Recognition of a peptidase A2 domain-containing protein by a minibinder

The target, from Rhizophagus irregularis, had the sequence MPDDSDVKSKDLYEKVSEILNVKYLSDTTQELDEVNGILYGYSNRFFGVMTMNINDKIKNLIFLIDTGSPKTYITKEVLDSCLPNITNTYNPFSVILNKRHIAVNVSPVGSTFSDLNILGTDYMSVYRAKLDADFKQKILVLNLSLVIETKSNHSIFE

The starting binder, 64 residues long, had the sequence MIEDLFDKYGFTPEAREAARKLYEKLVSQGMEPEEAIAMIESYYLNFEGDQEELKNFIESLLAQ

Predicted complex (target, then binder):
């Protein structure tokens, strides 16, 4: 198979970021709720924009949306740059992705996708995801439920 | 409800006790019950090990 179907860390910073109009690992003030993304490359791999909240600092991330992965992973780069206080990575640890708690693992060193954040079926099942992918337009939306409550007067009851 | 989660995944009595303590800790710290259940479910789904190892892992989270 041609190796051009693989996505590397460089592609997150450059090609995928450009298409999604987001700067990978940049700061933002707005947490996302749903995942908006693209089908990328000859293999039509699903990449979506997510936010990670670290003590009210919010980072833009790009995830491979992978219905074949039972687990959600972050890269060592994300760990080292964004989560310096996490020292035990043999067990899963909690992060906040798109306003939702998820226990994650770090991508195994030397794995095929070690350069990619992977959103697995763990996250999708816990948050009752609905994935809508358009293979003609090469766009996707992952709709999610169950968010971390923010106290807002815009709720229909309060 | 947290007990429905334990039944769904077949937690042993010892793992249930540890997970209830974690649930109560998270809620006491201000987490909504539904969020705490989701967080505990995500730990279960991502943990590699048997039920005794799961219990020990959950207990290590309580120590934080």

The site combined target strand residues F93 and H101 to A103, a helical stretch including D122, V126 and Y127, and loop residues such as K71, N91, P92 and I148. The binder covered it mainly with its third helix, helped by the flanking loops and by F57 in the fourth helix. Every structure and binding effect described here was computed, and none was measured. Each mutant was built on, and compared with, the best design up to that point, the incumbent.

With S42A/E48K, the binder was predicted to bind far less readily. Binder S42 had rested against target I102 and hydrogen-bonded to the A103 backbone, while E48, in the loop after the third helix, formed a salt bridge with target K71. Alanine lacks the hydroxyl, and lysine brings like charges together. No reliable pose emerged, and either mutation could have been responsible.

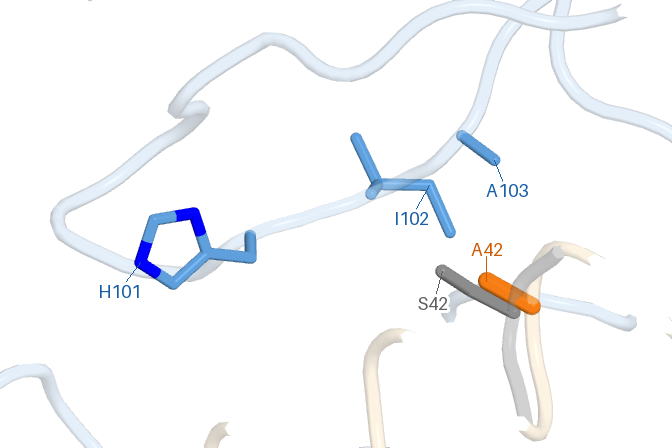
S42A overlaid on the incumbent's pose near target H101, I102 and A103, with the old side chain gray, the new one orange and target residues blue. Only one of the repeated predictions is pictured each time, with dashes for its possible hydrogen bonds; the text goes by what most predictions agree on, which may be fewer bonds.

Benchmarked against the incumbent, F57E ranked far lower for predicted binding. The phenylalanine had lain against target N91 and P92. Aromatic rings pair well with proline, and a charged carboxylate was probably a poor substitute, since the mutant found no convincing placement.

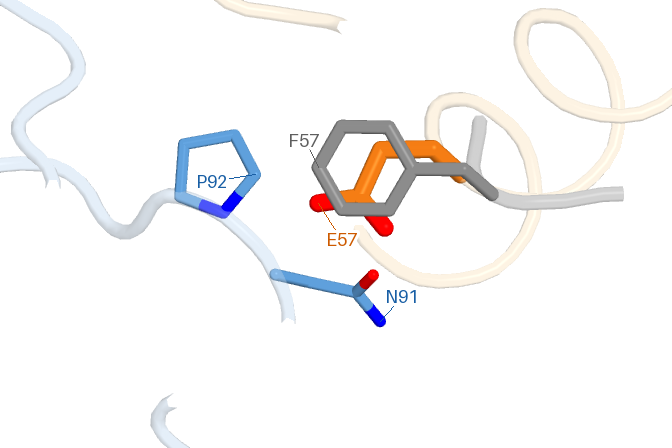
F57E beside target N91 and P92.

L45K/F47L left an about equally good binder in the prediction. In the third helix, L45 had touched target D122 and F47 had only grazed N91 and P92. The mutant docked differently, with K45 brushing target R128 and L47 against V126. The new contact may have offset the lost one, but the starting design remained the incumbent.

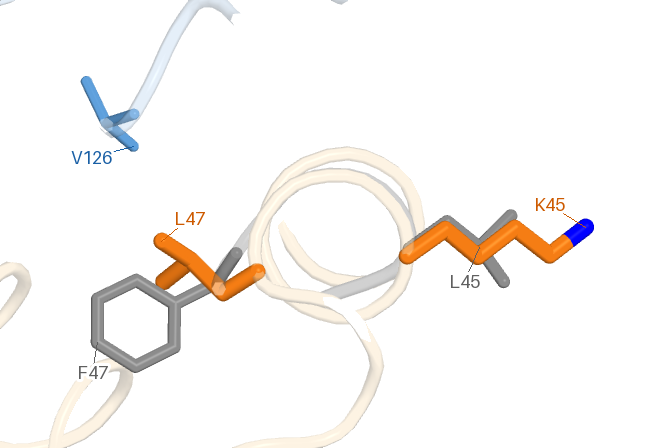
L45K/F47L near target V126, with the old binder overlaid on the new pose.

S42T/F47L was expected to weaken the complex greatly. Threonine keeps a hydroxyl but adds a methyl group, which may have crowded the approach to target I102 and A103. No dependable pose was found. F47L had been tolerated alongside L45K, which cast suspicion on S42T, although that was in another binding mode.

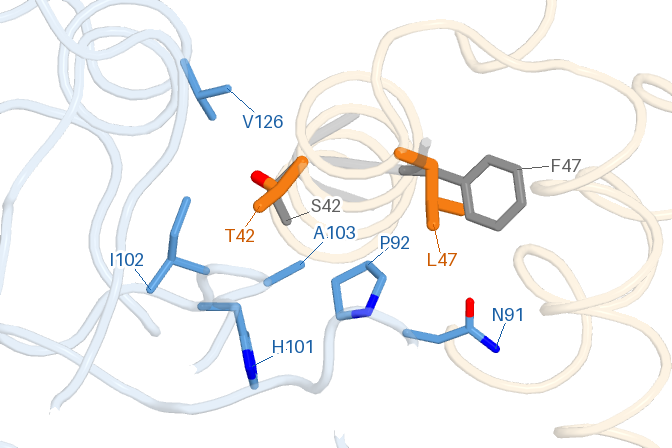
S42T/F47L overlaid on the incumbent's pose near target P92, I102, A103 and V126.

Carrying S42T/N46F, the binder was predicted to engage the target much less readily. Binder N46, late in the third helix, had touched target K71, P92 and A103, with hydrogen bonds to D122 and the A103 backbone. A phenyl ring can make neither bond. The mutant had no credible pose, and the effects of its two mutations could not be separated.

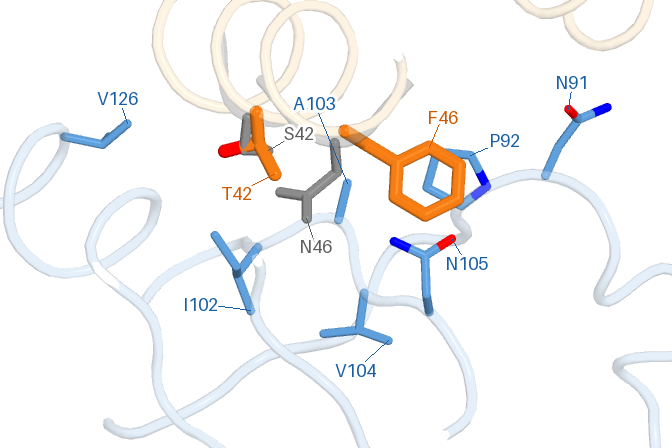
S42T/N46F overlaid on the incumbent's pose near target P92, I102, A103 and N105.

Set against the incumbent, N46Y ranked higher for predicted binding. Both asparagine hydrogen bonds disappeared, but in a shifted pose Y46 lay against target K71, P92 and N105, hydrogen-bonded to N105 and made a backbone hydrogen bond with K71. Binder F47 settled onto P92, while Y43 lost target F93. A broad ring with a polar tip appeared to suit this partly polar patch, and the mutant became the incumbent.

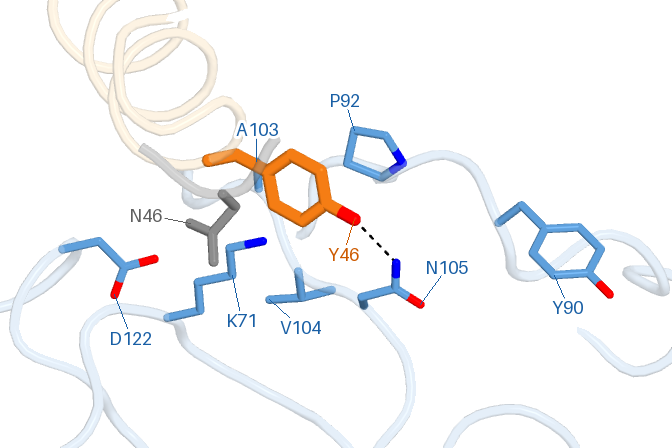
N46Y among target K71, P92, A103, N105 and D122.

S42M/E48Y made for a far weaker binder in the model. Methionine put a long side chain where serine had bonded to the target backbone, and tyrosine removed the charge that paired with target K71. As with the earlier mutant at these positions, no trustworthy pose formed and neither mutation could be singled out.

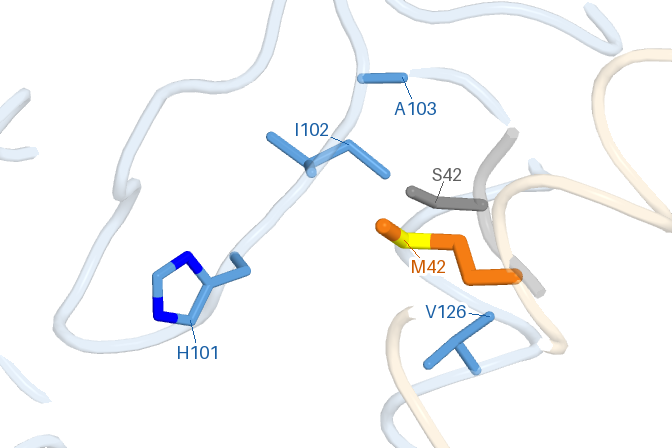
S42M beside target H101, I102, A103 and V126.

E32T/Y46M was expected to destabilize the complex severely. Binder E32, in the loop before the third helix, had no steady target contact, whereas methionine at 46 gave up both the ring and the hydroxyl. Y46M was thus the likelier reason that no firm pose was found, though it was not tested alone.

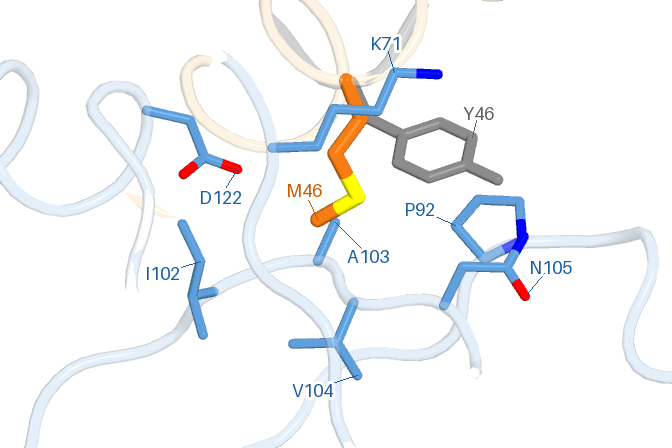
Y46M overlaid on the incumbent's pose near target K71, P92, A103 and N105.

With L45I, the binder was predicted to bind less readily. Both isomers touched target D122, so the contacts did not explain the decline. Isoleucine branches closer to the backbone and may have fitted the helix less comfortably.

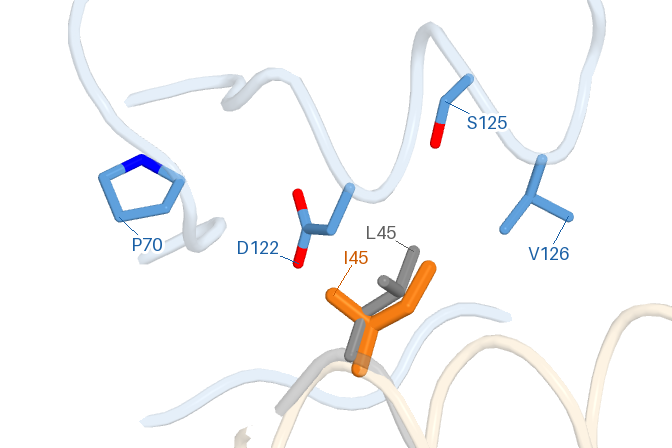
L45I near target D122, S125 and V126.

Measured against the incumbent's prediction, E41F ranked far lower for binding. The glutamate, midway along the third helix, had leaned on target V126. Phenylalanine might seem a natural partner for valine, yet no reliable pose emerged. The rigid ring may have been too bulky, or the charge may have mattered in a way the contacts did not reveal.

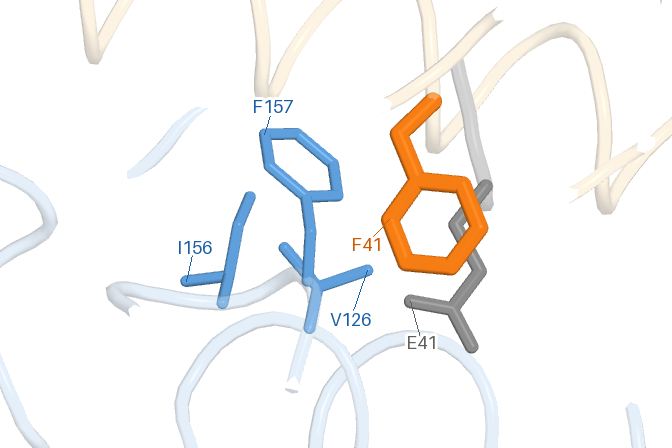
E41F near target V126, I156 and F157.

Y46V left the binder weaker in the prediction. Valine kept contact with target K71 and P92 and touched A103, but it no longer reached N105, and both hydrogen bonds were gone. A small nonpolar residue apparently could hold the pose without fully replacing tyrosine.

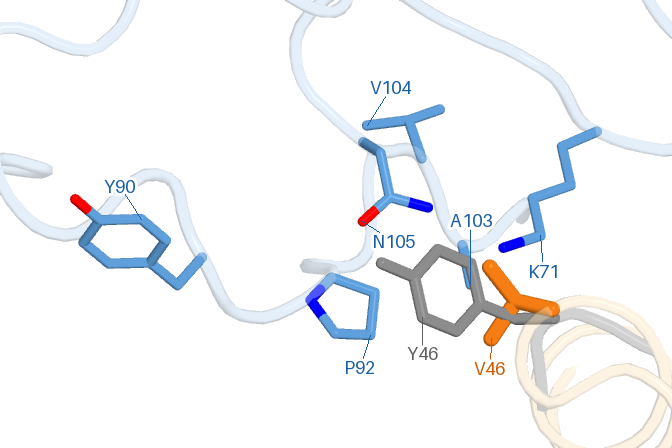
Y46V among target K71, P92, A103 and N105.

M31L/F57W was expected to strengthen the complex. Leucine at loop position 31 only skimmed target H101, which methionine had contacted, while tryptophan kept the contact with target P92. Binder Y46 no longer packed against K71, though their backbone hydrogen bond persisted. The larger ring may have covered the proline better, but the contacts showed no clear gain and neither mutation was isolated. Both were carried forward.

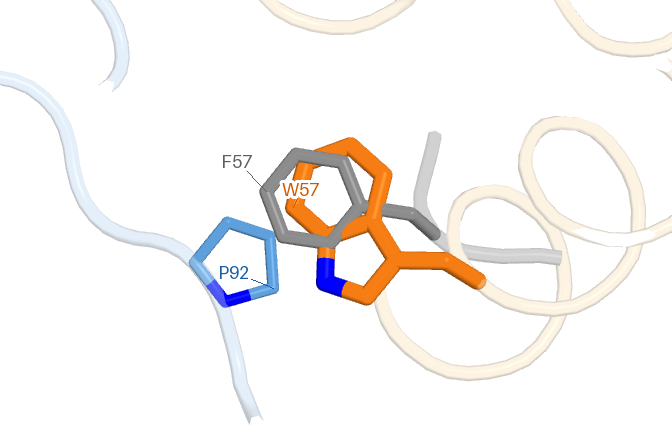
F57W against target P92.

Bearing S42T/Y46N, the binder was predicted to bind far less readily, and it lacked a convincing pose. The reversion removed the ring from target P92, A103 and N105, while threonine added bulk beside I102. Because asparagine had supported a pose in the starting design, suspicion again fell on S42T, without proof.

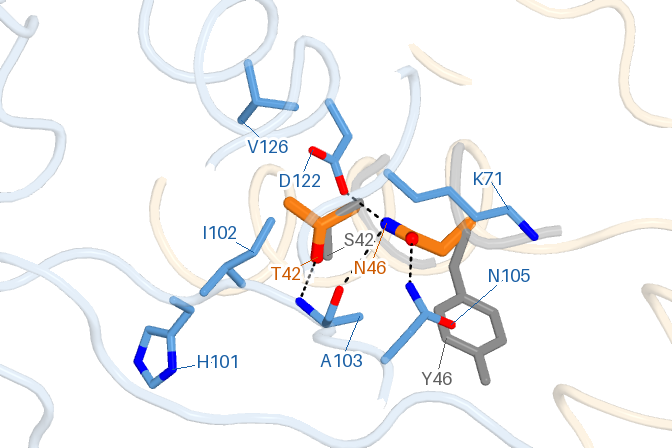
S42T/Y46N near target K71, I102, A103, N105 and D122.

Compared with the incumbent, Y46F ranked far lower for predicted binding. Removing only the hydroxyl left no dependable pose. The hydrogen bond to target N105 was not evident in this incumbent, so its loss was an uncertain explanation. Since valine had kept a pose, the trouble may have been a large ring with no polar tip in polar surroundings.

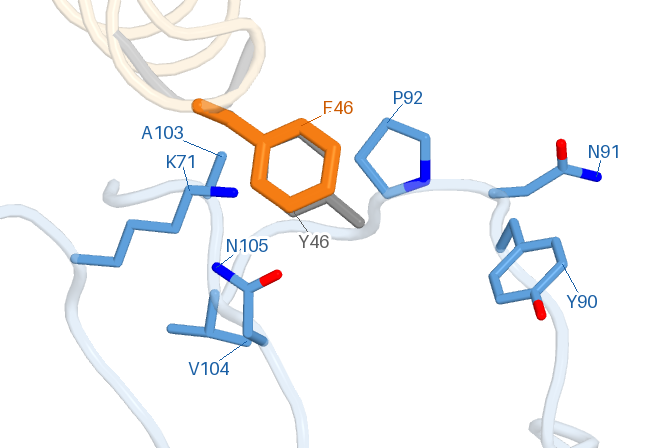
Y46F overlaid on the incumbent's pose near target K71, P92, A103 and N105.

M39L yielded a far stronger binder in the model. In the third helix, methionine had touched only target H101, whereas leucine met S94, H101 and I102. Binder E32 gained target I148, and Y46 regained its packing on K71 while losing A103. The compact, branched side chain probably seated the helix more snugly on the strands. This mutant became the incumbent.

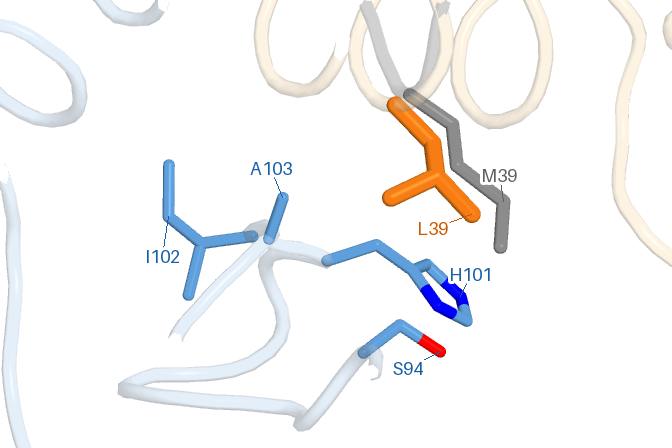
M39L against target S94, H101, I102 and A103.

A38S was expected to weaken the complex sharply. The alanine methyl, in the third helix, had sat against target Y127. An added hydroxyl probably made this close nonpolar contact costly, and serine also favors helices less. No credible pose remained, and the incumbent stood.

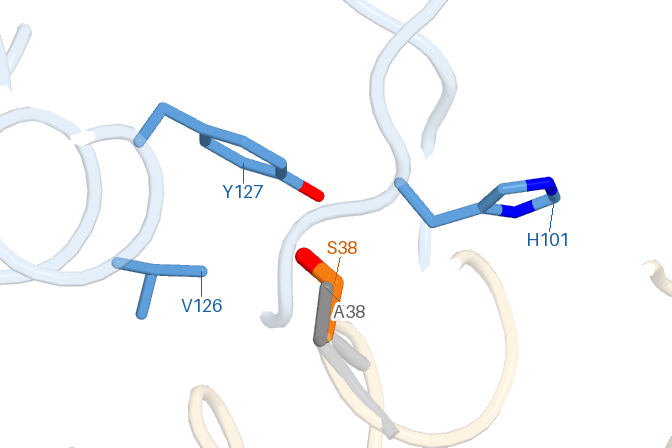
A38S overlaid on the incumbent's pose near target H101, V126 and Y127.

The best design was therefore M31L/M39L/N46Y/F57W, with a confidently modelled interface and predicted binding far above the start. Its sequence was MIEDLFDKYGFTPEAREAARKLYEKLVSQGLEPEEAIALIESYYLYFEGDQEELKNWIESLLAQ

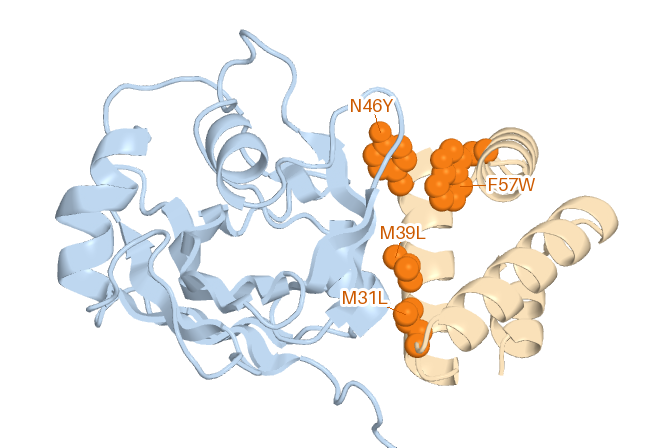
The final complex, with the target pale blue, the binder pale orange and the side chains that differ from the start as orange spheres.

For this target, the predictions favored a closely fitted helix, with binder alanine 38 against target Y127, leucine 39 over S94, H101 and I102, and tyrosine 46 between K71, P92 and N105. They favored an aromatic residue at 57, joining binder Y43 and F47 around target P92, and leucine over isoleucine at 45. Serine 42, bonded to the target A103 backbone, and glutamate 48, paired with target K71, looked worth keeping, although neither was mutated alone. The changes to avoid were a hydroxyl at 38, phenylalanine in place of glutamate 41, a purely nonpolar side chain at 46 and a negative charge at 57.